The binder covered a patch on a RidA family protein where an exposed helix lay beside a loop. Small and medium-sized nonpolar side chains formed the middle of this surface, and charged ones lined its rim.

Target sequence: MTEKITRINPEGLHETPGYHHITVVEAGRTAHLAGQCPVGLDGEVVGVGDLDAQIDQVVVNSMAALRAVEAGPEDVVRSVIYVASGDQKVLGHAWARLADSPLAEAFTTASTLLGVAQLGFSDQLIEIDLTAAL

Starting minibinder, 82 residues: GGYVSDEAVVKFFVKRIKEEDPEVEVDEDTLFASIVKISKDGKSAEALVYTKDKKDGKWYYFFFDLDLEDPEEREIYERLRQ

Three binder strands lay across the target's Val60, Met63, Ala64 and Pro102, with salt bridges to its Arg67 and Asp100. Every structure and outcome described here was computed rather than measured. All substitutions were in the binder, and each mutant was made from the best design so far.

## Mutant 1

F32Y, K52M, W59F and Y61Q changed four interface residues. Phe32 had touched target Val60, Lys52 and Trp59 had bonded to target Asp100, and Tyr61 had rested on target Met63, Pro73 and Pro102. Introducing these substitutions greatly decreased predicted affinity. No reliable binding geometry emerged, possibly because methionine and phenylalanine could not replace the polar bonds to Asp100.

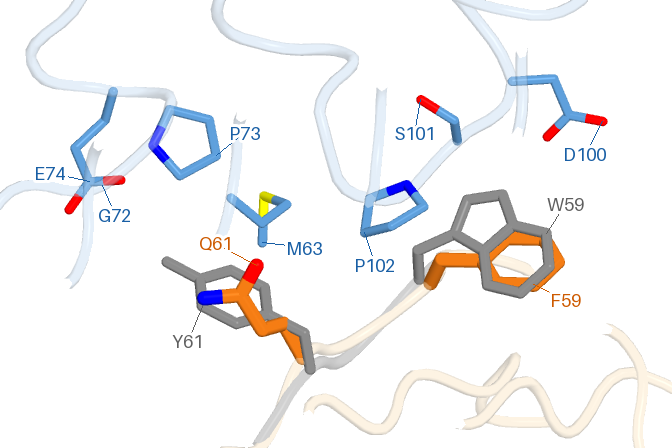
W59F and Y61Q overlaid on the earlier pose, with old side chains gray, new ones orange and target residues, including Met63 and Asp100, blue. Dashes in these pictures mark polar contacts in a single prediction; the text goes by what most predictions agree on, which may be fewer bonds.

## Mutant 2

G2F replaced a loop glycine that grazed target Asp56, and V36I enlarged a valine lying against target Ala64. The binder bearing both was predicted to stick about as well as the starting design. Ile36 kept the contact and Phe2 found no lasting partner, so the extra bulk apparently added little.

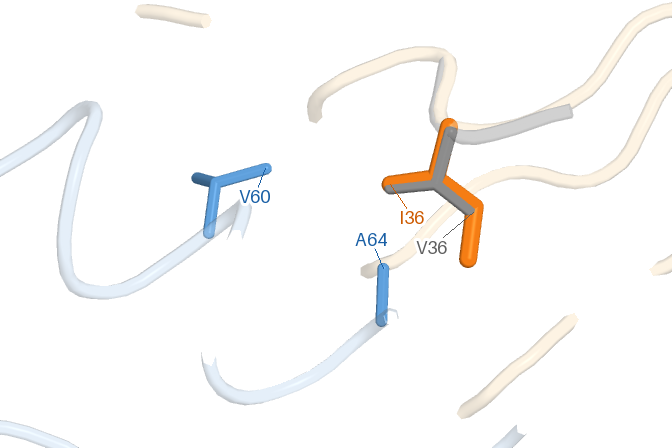
V36I beside target Val60 and Ala64.

## Mutant 3

V36Y and Y61I altered the valine on target Ala64 and the tyrosine on target Met63, Pro73 and Pro102. Predicted affinity was similar to that of the starting design. Tyr36 gained a hydrogen bond to target Arg67, but Ile61 no longer reached Pro73, and binder Trp59 lost some contact with target Asp100. Gains and losses may have cancelled.

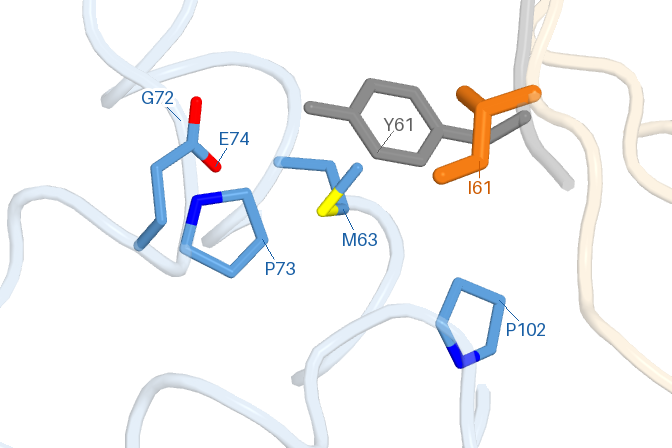
Y61I near target Met63, Pro73 and Pro102.

## Mutant 4

V36I, I38A, L48I and Y61A came together. On the target, Val36 had touched Ala64, Ile38 had brushed Leu41, and Leu48 and Tyr61 had shared Met63. The substitutions left computed affinity essentially unchanged. Ile48 preserved the packing on target Val60 and Met63, whereas Ala61 scarcely reached the surface, suggesting that the Tyr61 ring was dispensable.

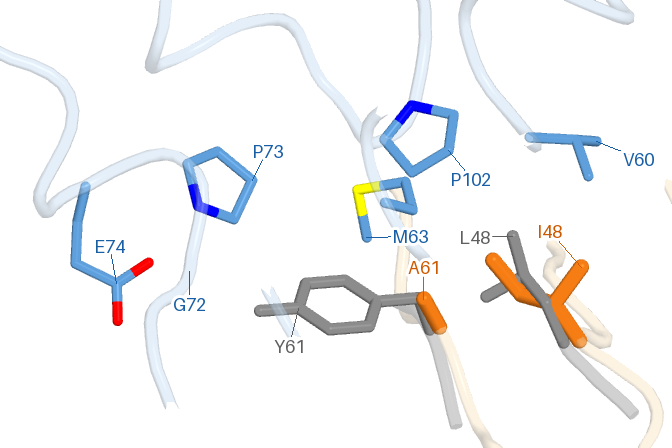
Y61A and L48I facing target Val60, Met63 and Pro102.

## Mutant 5

K52Y replaced the lysine paired with target Asp100, and F63V the ring spanning target Met63, Ala64 and Arg67. This binder was predicted to stick far worse than the starting design, and it could not be placed with confidence. Loss of the charge, the broad nonpolar contact or both could have been responsible.

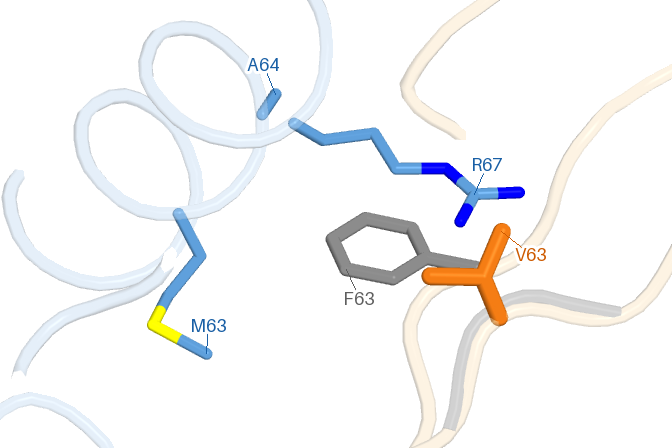
F63V overlaid on the earlier pose, near target Met63, Ala64 and Arg67.

## Mutant 6

S34N, E46R, K52R and F63W changed the serine on target Val60, both salt-bridging residues and the phenylalanine on the target helix. Predicted affinity was much lower, and the bound arrangement was uncertain. Arg46 put a positive charge where glutamate had paired with target Arg67, making repulsion one plausible cause.

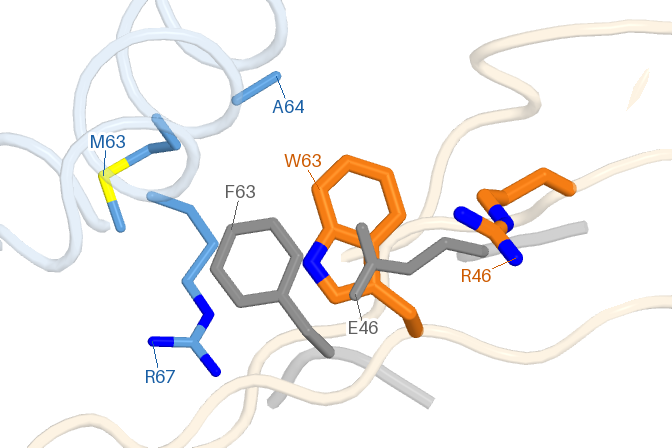
F63W and E46R with target Met63, Ala64 and Arg67.

## Mutant 7

F32R, Y50I, K52D and W59L replaced the ring on target Val60 and three residues holding the target loop from Asp100 to Pro102. Introducing them sharply decreased modelled affinity and left no dependable complex. Asp52 may have repelled Asp100, while the smaller side chains at positions 50 and 59 probably covered the loop less well.

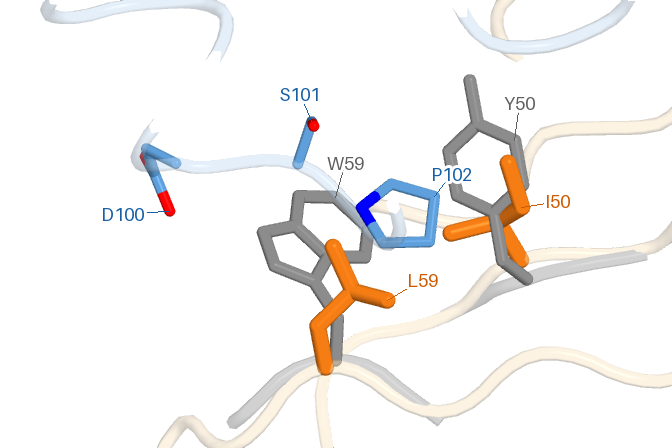
W59L and Y50I overlaid on the earlier pose, beside target Asp100, Ser101 and Pro102.

## Mutant 8

D29E changed a loop residue with no stable target contact, and Y50W enlarged a tyrosine resting on target Pro102. The binder bearing them was predicted to stick better than the starting design, and both were carried forward.

Trp50 kept Pro102 and also reached target Val59 and Val60, while binder Phe32 gained contact with target Asp56. The larger indole ring probably helped by bridging the nonpolar surfaces of helix and loop. Glu29 still had no partner, although the two substitutions were not tested separately.

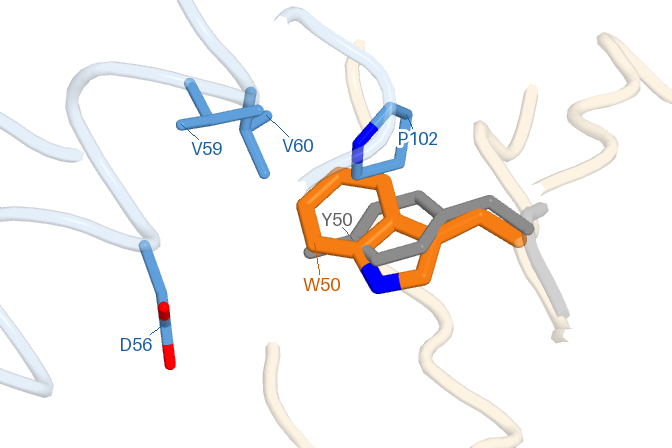
Y50W among target Asp56, Val59, Val60 and Pro102.

## Mutant 9

V36F, W50F, Y61L and F63E changed residues that together covered the target's nonpolar middle, including Val60, Met63, Ala64 and Pro102. Against the best design so far, predicted affinity was far lower. No convincing placement was found, perhaps because the ring at position 50 shrank while Glu63 brought charge to a nonpolar contact.

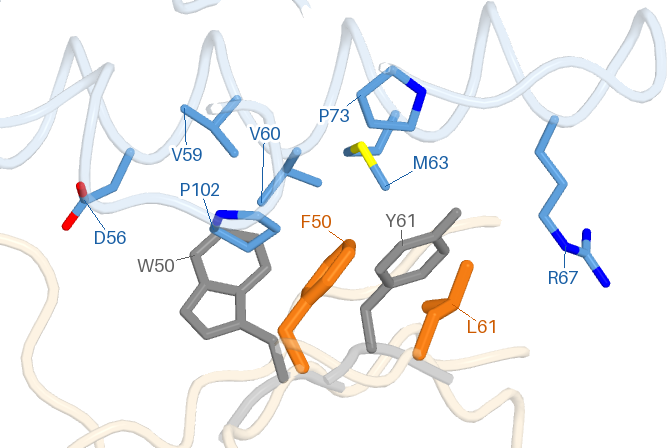
W50F and Y61L near target Val60, Met63 and Pro102.

## Mutant 10

V9T, D53N, W59Y and R81M included only one interface residue, Trp59, which had lain along target Asp100, Ser101 and Pro102 and hydrogen-bonded to Asp100. Introducing the four increased predicted affinity, and all were carried forward.

Tyr59 retained the packing without those hydrogen bonds. Elsewhere, binder Tyr3 gained a hydrogen bond to target Arg97, and binder Phe63 lost contact with target Ala64. The other new residues made no lasting contacts, and the source of the improvement remained unclear.

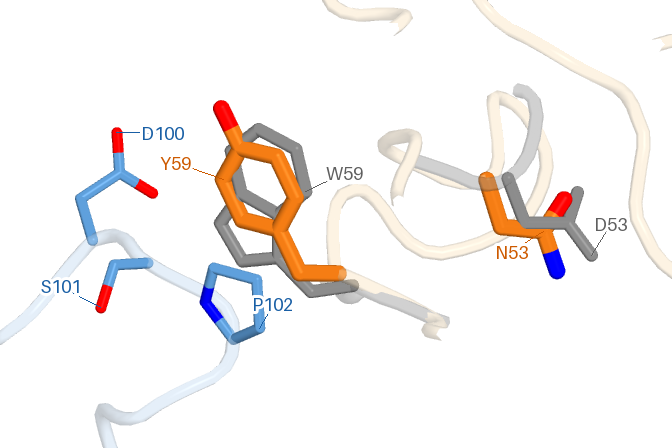
W59Y and D53N with target Asp100, Ser101 and Pro102.

## Mutant 11

F12H, Y77F and R79K changed helix residues outside the interface, while Y59W restored tryptophan against the target loop. This binder was expected to stick about as well as the best design so far. The hydrogen bonds to target Asp100 returned, and the one from binder Tyr3 to target Arg97 disappeared. Either ring seemed to serve at position 59.

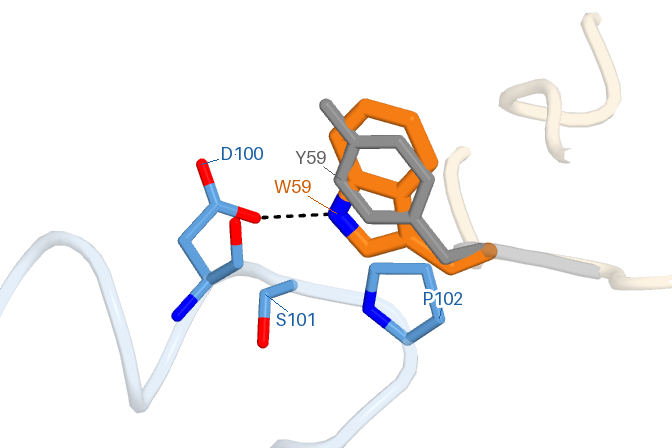
Y59W beside target Asp100, Ser101 and Pro102.

## Mutant 12

A8F and F12H altered two residues of the binder's first helix, neither in steady contact with the target. Computed affinity was similar to that of the best design so far. The new side chains also stayed off the interface, which probably explained the tolerance.

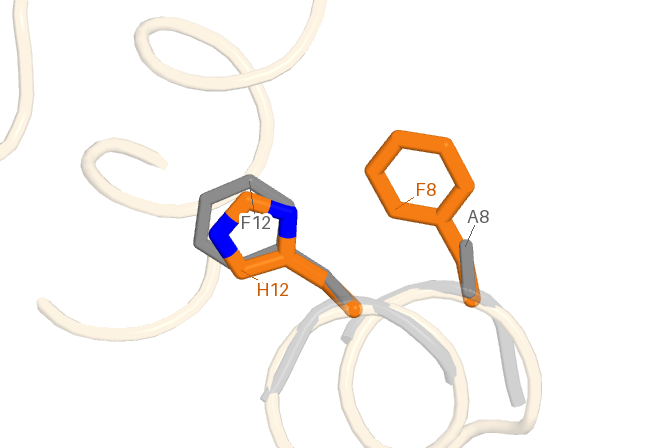
A8F and F12H, with no target residue close enough to draw.

## Mutant 13

E7P and A8F likewise replaced residues without target partners. Introducing them left predicted affinity about the same. Neither engaged the target, and although proline can disrupt a helix, no penalty was apparent here.

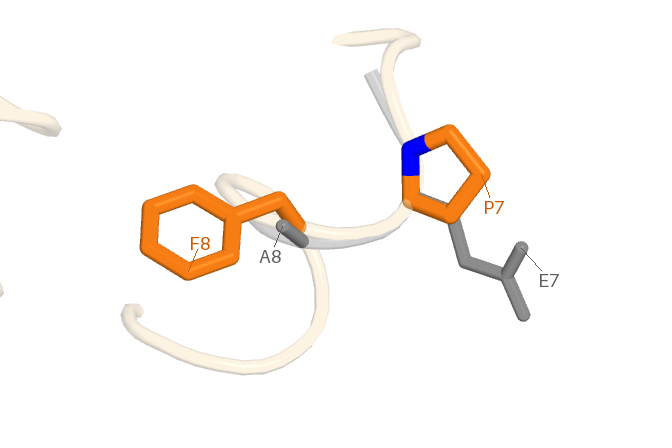
E7P and A8F, with no target residue within drawing range.

## Mutant 14

I35K, E46V, K52R and Y61W changed the isoleucine on target Leu41, both salt-bridging residues and the tyrosine on target Met63, Pro73 and Pro102. The mutant was predicted to stick worse than the best design so far. Arg52 and Trp61 preserved their predecessors' contacts, but Lys35 only grazed Leu41, and Val46 lost the salt bridge to target Arg67. These losses probably outweighed new hydrogen bonds at the binder's two ends.

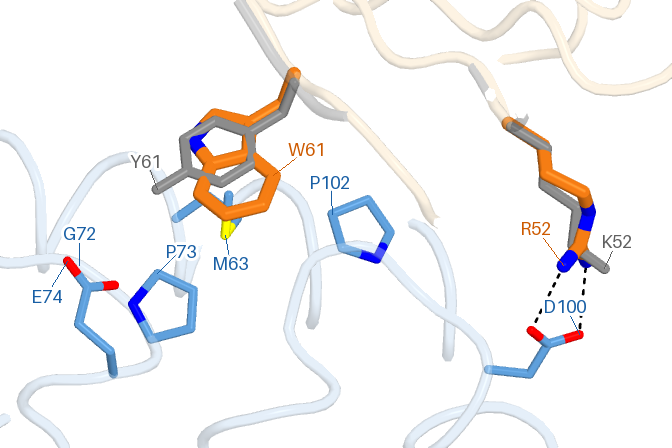
Y61W and K52R near target Met63, Pro73, Asp100 and Pro102.

## Mutant 15

K15E, Y59W, Y61S and F63R replaced a lysine outside the interface and three rings covering the target's loop and helix. Predicted affinity was far lower, with no trustworthy binding geometry. Because Trp59 and a small residue at position 61 had been tolerated, Arg63 near target Arg67 was a reasonable suspect.

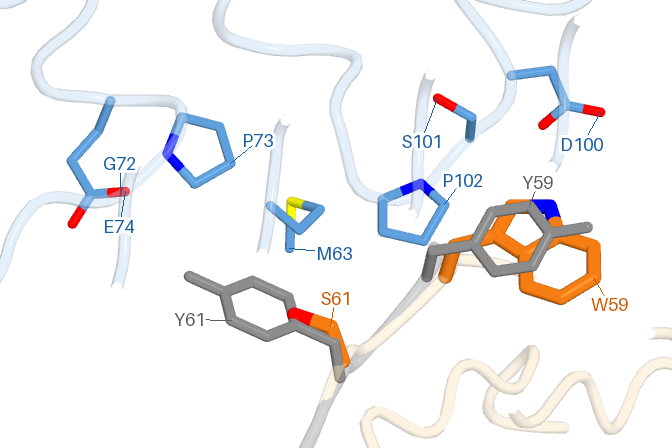
Y61S and Y59W overlaid on the earlier pose, near target Met63, Asp100 and Pro102.

## Mutant 16

I35M altered the contact with target Leu41, and W50V replaced the ring spanning target Val59, Val60 and Pro102. Together they greatly decreased predicted affinity, and the binder's position became uncertain. Valine was probably too short to bridge helix and loop, though Met35 may have contributed.

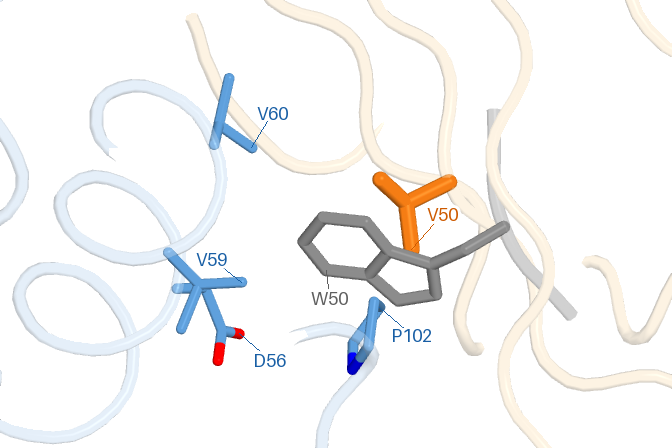
W50V with target Asp56, Val59, Val60 and Pro102.

## Mutant 17

A8E, outside the interface, accompanied F32M, W50F and Y59W. Phe32 had touched target Asp56 and Val60, Trp50 had bridged helix and loop, and Tyr59 had lain along that loop. This binder was predicted to stick far worse than the best design so far. Met32 lost target Val60, Phe50 lost target Val59, and binder Tyr3 and Tyr61 also shed contacts. Thinner coverage of the helix was a likely cause, since Trp59 had been acceptable before.

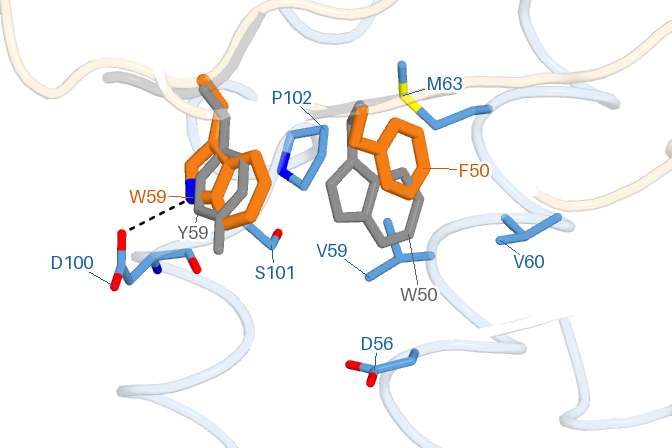
Y59W and W50F facing target Val59, Val60, Asp100 and Pro102.

## Mutant 18

V36D, Y59V, Y61R and F63Y changed the valine on target Ala64 and the three rings over the target's loop and Met63. Modelled affinity was much lower than for the best design so far. Asp36 lost target Ala64, Val59 lost target Asp100, Arg61 lost target Pro73, and Tyr63 lost target Met63. The damage appeared to be spread across the interface.

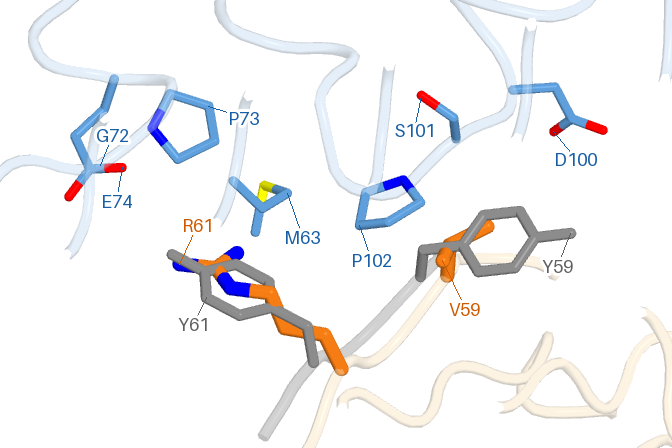
Y61R and Y59V near target Met63, Pro73, Asp100 and Pro102.

## Mutant 19

L48E replaced the leucine on target Val60 and Met63, and K52R the lysine paired with target Asp100. Introducing them sharply decreased predicted affinity, and no reliable complex was obtained. Arg52 had maintained the salt bridge in mutant 14, so the cost of burying Glu48 against nonpolar side chains was the likelier explanation.

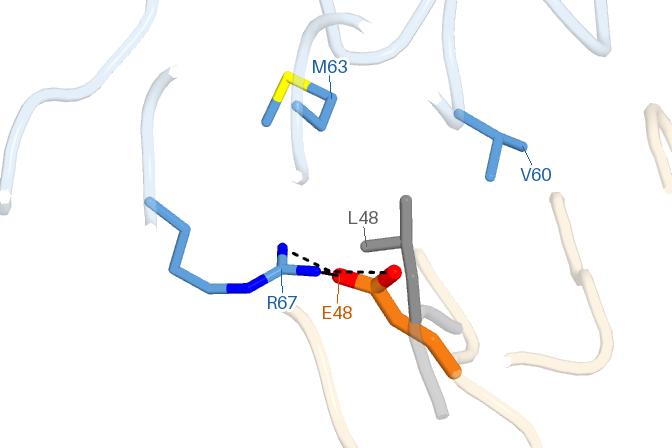
L48E beside target Val60, Met63 and Arg67.

## The final design and the target's preferences

The best design overall was mutant 10, which carried V9T, D29E, Y50W, D53N, W59Y and R81M. It was predicted to bind far better than the starting design, through a confidently modelled interface.

Final sequence: GGYVSDEATVKFFVKRIKEEDPEVEVDEETLFASIVKISKDGKSAEALVWTKNKKDGKYYYFFFDLDLEDPEEREIYERLMQ

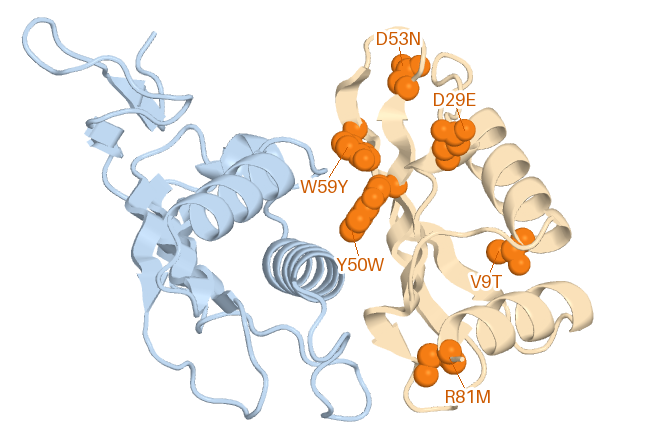
The final complex, with the target pale blue, the binder pale orange and side chains that differ from the start shown as orange spheres.

The predictions favored a sheet with a nonpolar center: Trp50 bridging target Val59, Val60 and Pro102, leucine or isoleucine at position 48, and Phe32 and Phe63 on the target helix. Around it, they favored tyrosine or tryptophan at position 59, Ile35 on target Leu41, and complementary charges, with Glu46 facing target Arg67 and Lys52 facing target Asp100. Binder positions 36 and 61 accepted some uncharged alternatives, and several helix positions away from the interface were tolerant.

The changes to avoid, by these predictions, were a smaller side chain at position 50, charge in the nonpolar center, and removal or reversal of the charges at the rim. Because substitutions always came in groups, each preference remained an inference from their combined effects.